User: The target is the MIT domain of the calpain-like protease palB from Emericella nidulans.

Target sequence: MSRTSSAPSQKSLISRALKAERDVITASSQSQALDAAIDAAEHYMKALALTSSSKDRNVLDAKCKEWLTRAEKIKGSEDWRSVA

Starting minibinder: MTEEEKQEMLRRGVEILVLILRFVHKYRKPRERGESTEEDERNMQYFIRLAYMALENMRESGVTREEVAEQIARAFRDEAPDLLEELGKL

Predicted complex (target, then binder):
Amino acid sequence: MSRTSSAPSQKSLISRALKAERDVITASSQSQALDAAIDAAEHYMKALALTSSSKDRNVLDAKCKEWLTRAEKIKGSEDWRSVA
Amino acid sequence: MTEEEKQEMLRRGVEILVLILRFVHKYRKPRERGESTEEDERNMQYFIRLAYMALENMRESGVTREEVAEQIARAFRDEAPDLLEELGKL
Repeated sequence: MSRTSSAPSQKSLISRALKAERDVITASSQSQALDAAIDAAEHYMKALALTSSSKDRNVLDAKCKEWLTRAEKIKGSEDWRSVA
Repeated sequence: MTEEEKQEMLRRGVEILVLILRFVHKYRKPRERGESTEEDERNMQYFIRLAYMALENMRESGVTREEVAEQIARAFRDEAPDLLEELGKL
């Protein structure tokens, strides 16, 4: 999946981030949910590096922060499903 | 890019980096007590990798490590000692 012959595009990275977000919802364990949340944040961070529009940067910046915050909540909560 | 754009990149990039550094710091504390699991260590290493990525994104925009440290001290004053300690370990 991550194997590509060229650098991923901003749209491709956003698509991967959205998939990772859905994987958090369907996760069967805290570890799986945490990994998916970190993946989402990472993909948004990579997309942010490719973005020249200030509006797009604002959206991607907010998304990256959101998923880092969610990852913290998932790691720190025994009831991780309620925060995922 | 304009100076305004660079300063906004610095501000936003540091906010992301600080969230990451809080994670690294949180994982490091149990390690000091000998309570770190293998999973905790792997998670800490993942967040360290993300911290390097955040720094590289800012460097590509012309933001230096010194500017990052100054922004942390300015915008996150109460946490700055812990955050700057973590930044210095990268």

Model: All structures and binding outcomes here are computed predictions, with no experimental measurements behind them.

User: Binder Asn43, on helix 2, only grazes target Leu34. Is Asn43Phe an upgrade?

Model: Yes, a large predicted upgrade, and this design becomes the template for further replacements. Phe43 lies against target Ser31, Leu34, Asp35 and Ile38, probably covering surface that the small, polar asparagine leaves exposed. Elsewhere, binder Arg42 gains a salt bridge to target Asp35, while binder Ile20 and Leu50 lose touch with target Met45.

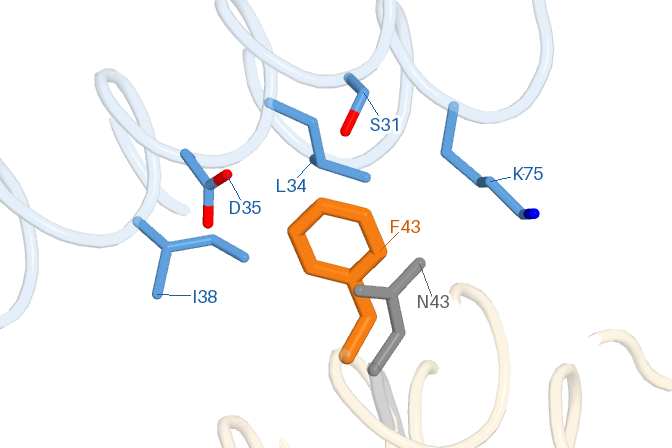
Asn43Phe, with the old side chain gray, the new one orange, and target Ser31, Leu34, Asp35, Ile38 and Lys75 blue. Here and below, any dashes link polar atoms that lie close in one sampled model; the description keeps to bonds found in a majority of the models.

User: Binder Met53, on helix 2, rests against target Glu42, Met45 and Lys46. I need a binder at least as good as the template. Does Met53Trp clear that bar?

Model: Yes, it is predicted to match it. Trp53 keeps target Met45 and Lys46 but trades Glu42 for Ala49, so the extra bulk seems to shift the packing without improving it. The template keeps Met53.

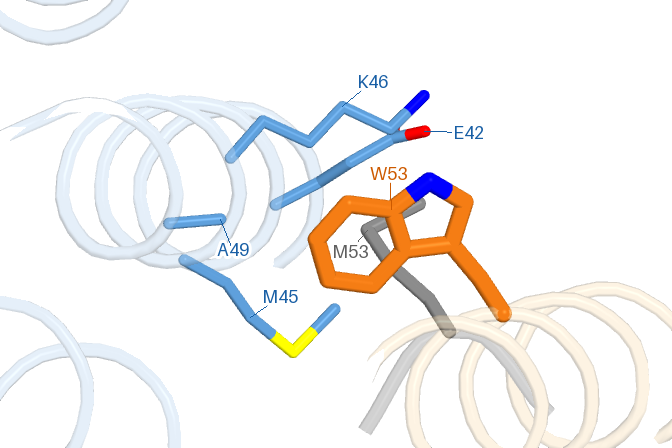
Met53Trp beside target Glu42, Met45, Lys46 and Ala49.

User: Binder Tyr46, on helix 2, touches target Ile38 and hydrogen-bonds to Asp39. Would Tyr46Arg make a stronger or a weaker candidate?

Model: Slightly stronger, the predictions suggest, so Arg46 joins the template. It still touches target Ile38, forms salt bridges with Asp35, Asp39 and Glu42, and hydrogen-bonds to the Asp35 backbone. A long, positive side chain likely suits this acidic patch.

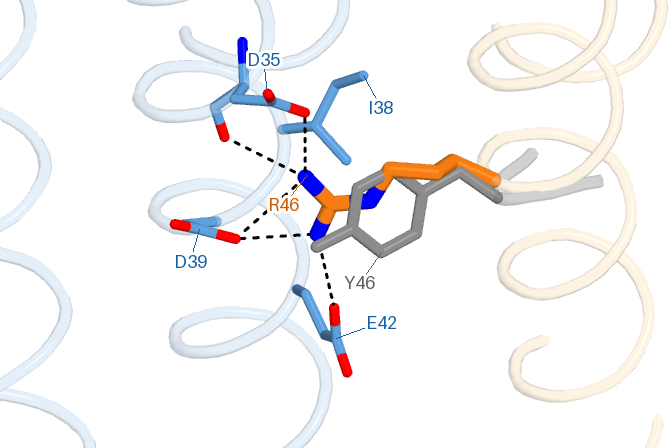
Tyr46Arg with target Asp35, Ile38, Asp39 and Glu42.

User: Binder Phe43 covers target Ser31, Leu34, Asp35 and Ile38. Identify the impact of Phe43His on binding strength.

Model: Predicted binding strength is essentially unaffected. His43 stays against target Ser31 and Leu34 and hydrogen-bonds to Asp35, which may offset losing Ile38. Phe43 stays.

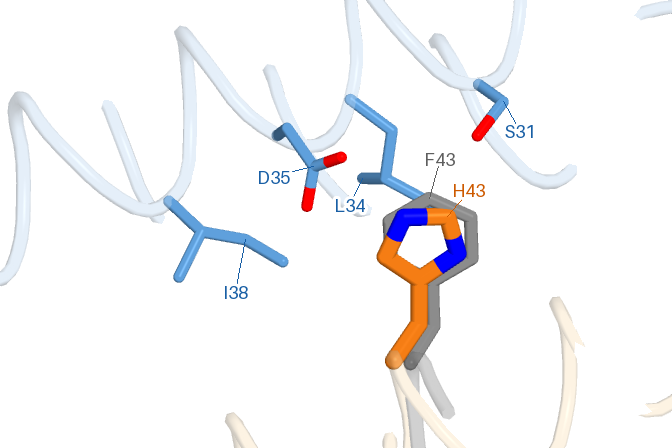
Phe43His with target Ser31, Leu34, Asp35 and Ile38.

User: Binder Arg42, on helix 2, forms a salt bridge with target Asp35. How does Arg42His change affinity?

Model: It probably leaves it unchanged, according to the predictions. His42 hydrogen-bonds to the same aspartate, so a polar partner may be enough here. The template retains Arg42.

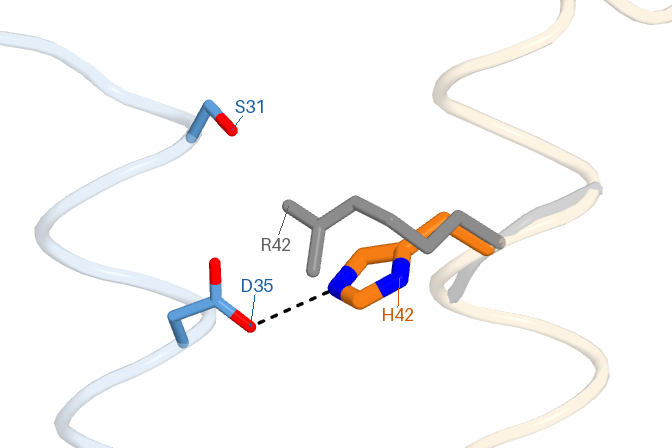
Arg42His near target Ser31 and Asp35.

User: Binder Glu39, on helix 2, hydrogen-bonds to target Ser31. Does Glu39Asp make the binder stickier?

Model: No, it is modelled as about equally sticky. The shorter acid still reaches target Ser31, which likely explains the tie. Glu39 remains.

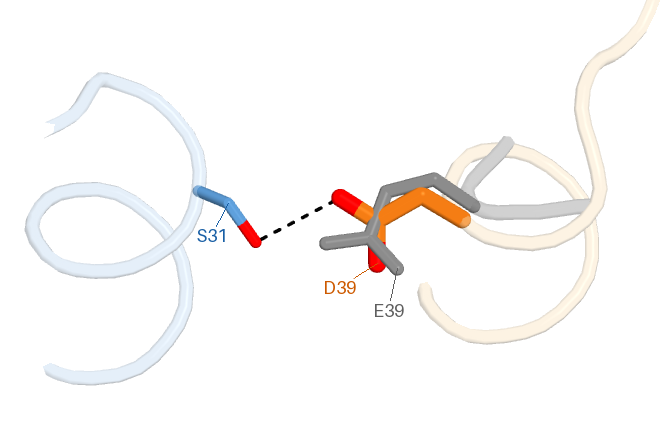
Glu39Asp next to target Ser31.

User: On helix 1, binder Arg12 touches target Arg57, hydrogen-bonds to Asn58 and forms a salt bridge with Asp61. Binder Phe23 leans on target Glu72 and Lys75, and binder Tyr27 also meets that lysine. Is combining Arg12Asn, Phe23Ile and Tyr27Leu an upgrade?

Model: Yes, a slight predicted upgrade, and all three enter the template. Asn12 touches target Asp61 and hydrogen-bonds to Lys65, Ile23 meets target Glu72, and Leu27 meets target Lys75. Binder Phe47 also gains target Ala71, and binder Asn57 hydrogen-bonds to the target Met45 backbone. Smaller side chains may let the helices settle better, but no single replacement can take the credit.

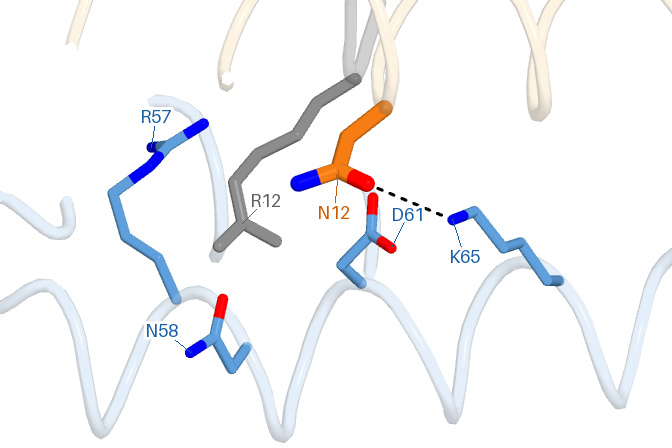
Arg12Asn with target Arg57, Asn58, Asp61 and Lys65.

User: Binder Asn12 now contacts target Asp61 and Lys65. Is an Asn12Gln design at least as good as the template?

Model: Yes, its computed binding matches. Gln12 keeps target Asp61 and hydrogen-bonds to Asn58 instead of Lys65, apparently an even exchange, although binder Asn57 loses its backbone bond. Asn12 stays.

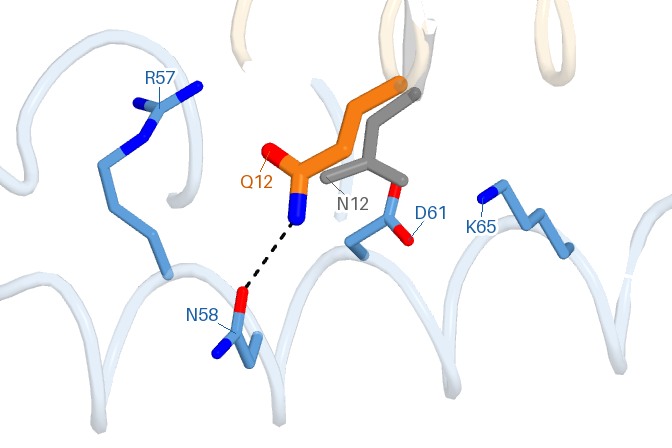
Asn12Gln beside target Arg57, Asn58, Asp61 and Lys65.

User: Binder Lys26, on helix 1, pairs with target Glu72. Binder Asn57, on helix 2, bonds to the target Met45 backbone, and binder Asp82, on helix 4, has no lasting target contact. Would Lys26Glu, Asn57Ile and Asp82Glu together make a stronger or a weaker candidate?

Model: Neither; it seems equivalent in the predictions, so the template stands. Glu26 loses the salt bridge, Glu82 stays unengaged, and Ile57 nestles against target Met45 and Ala49. Nonpolar packing may compensate for the lost polar bonds, though the effects cannot be separated.

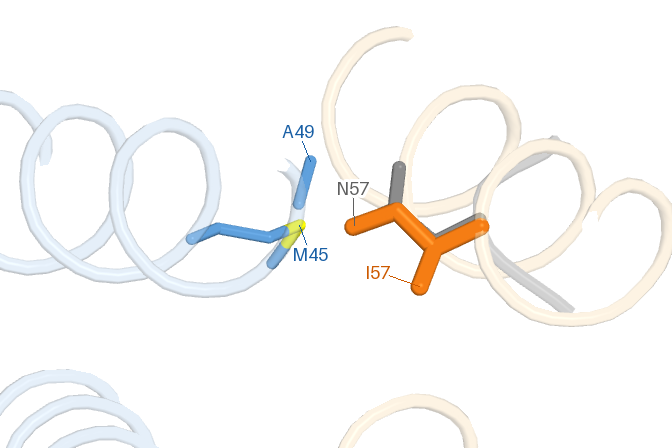
Asn57Ile with target Met45 and Ala49.

User: Binder Arg22, on helix 1, just brushes target Glu72. What is the impact of Arg22Lys on binding strength?

Model: Computed binding strength is about the same. Lys22 finds no consistent partner, and there was probably little to lose. Arg22 is kept.

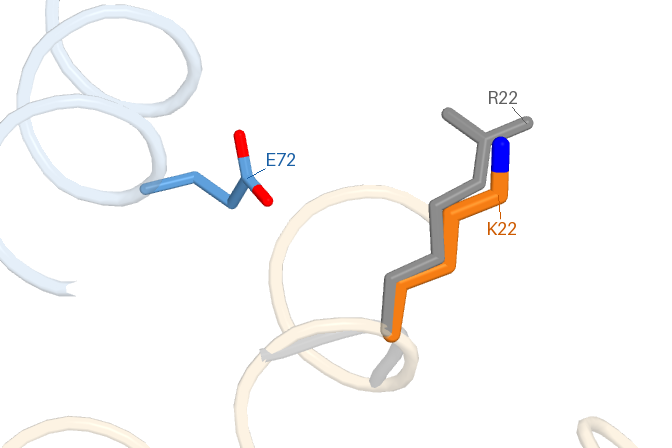
Arg22Lys near target Glu72.

User: Binder Phe43 still sits against target Ser31, Leu34, Asp35 and Ile38. How does Phe43Met change affinity?

Model: Expected affinity is probably unchanged, and Phe43 remains. Met43 touches only target Ser31 and Leu34. Phenylalanine, histidine and methionine all cover that spot, suggesting that reaching it matters more than having a ring.

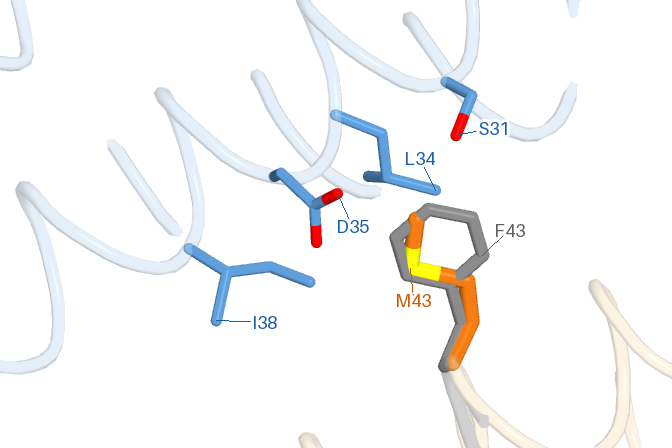
Phe43Met beside target Ser31, Leu34, Asp35 and Ile38.

User: Binder Leu27 touches target Lys75, binder Glu39 bonds to target Ser31, and binder Glu60, on helix 2, has no stable target partner. Do Leu27Tyr, Glu39Asp and Glu60Lys together make the binder stickier?

Model: No, about equally sticky by prediction, so the template is unchanged. Tyr27 keeps target Lys75, binder Asp39 only skims that lysine, and Lys60 stays unengaged. Binder Phe43 trades target Ser31 and Asp35 for Lys75. The contacts do not clearly explain why these shifts balance.

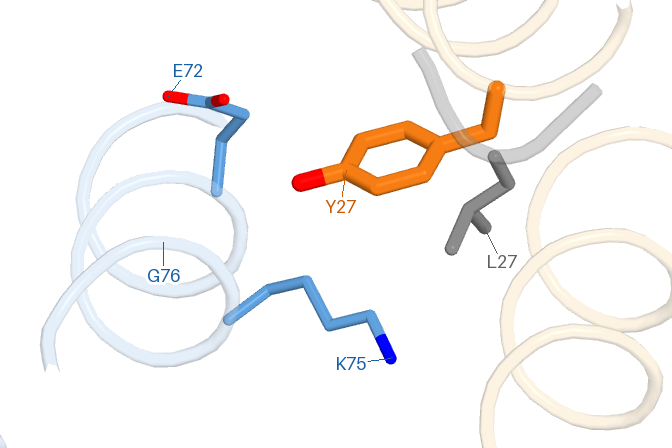
Leu27Tyr with target Glu72, Lys75 and Gly76.

User: Binder Asp40, on helix 2, forms a salt bridge with target Lys75. Is Asp40Phe an upgrade?

Model: No, a predicted downgrade. Phe40 lies against target Lys75 but cannot balance its charge, and losing the salt bridge likely outweighs new hydrogen bonds elsewhere. The template keeps Asp40.

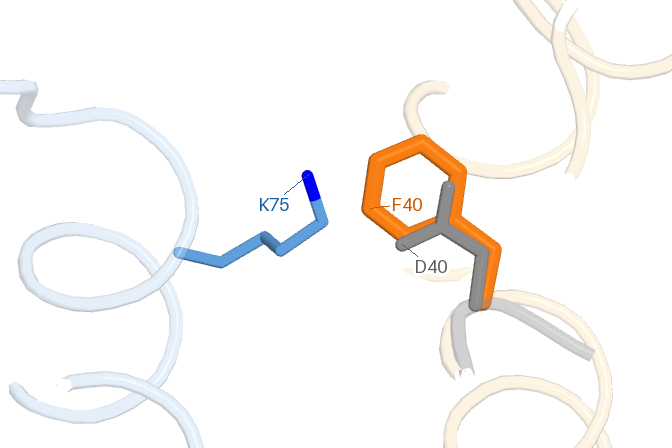
Asp40Phe next to target Lys75.

User: Binder Met9, on helix 1, rests on target Arg57. Does Met9Glu at least equal the template?

Model: Yes, it is predicted to match it. Glu9 forms a salt bridge with that arginine, seemingly worth about as much as the packing it replaces. Met9 stays.

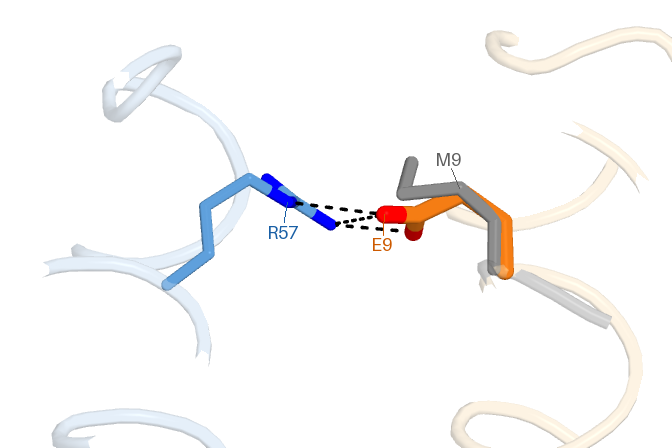
Met9Glu beside target Arg57.

User: Which design is best overall, and what does this target want from a binder?

Model: The best carries Asn43Phe, Tyr46Arg, Arg12Asn, Phe23Ile and Tyr27Leu. It is predicted to bind far better than the start, with a confidently modelled interface.

Its sequence: MTEEEKQEMLRNGVEILVLILRIVHKLRKPRERGESTEEDERFMQRFIRLAYMALENMRESGVTREEVAEQIARAFRDEAPDLLEELGKL

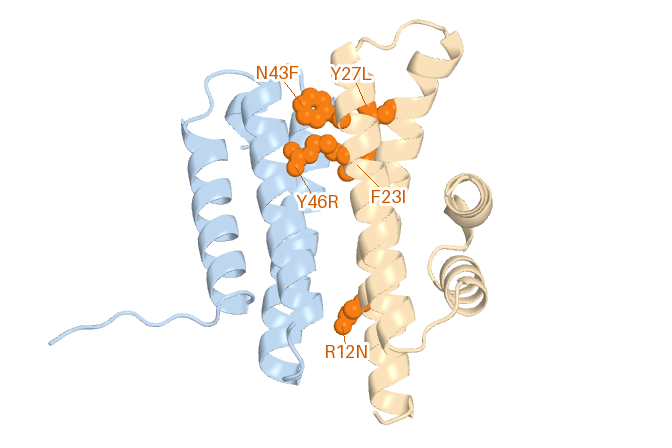
The final complex, with the target pale blue, the binder pale orange, and side chains that differ from the start as orange spheres.

Above all, the predictions favor a sizeable side chain at binder position 43 that covers the area around target Leu34. Phenylalanine, histidine and methionine fare alike. They slightly favor arginine over tyrosine at 46, facing target Asp35, Asp39 and Glu42, and the combination of Asn12, Ile23 and Leu27 on helix 1.

Binder Ile16, Leu19, Ile20, Phe47 and Leu50 supply nonpolar packing along the target helices, though none is varied here. Binder positions 9, 22, 39, 42 and 53 tolerate the alternatives tried without benefit. The predictions favor keeping an acid at binder position 40, opposite target Lys75, and avoiding both phenylalanine there and the short, polar asparagine at 43.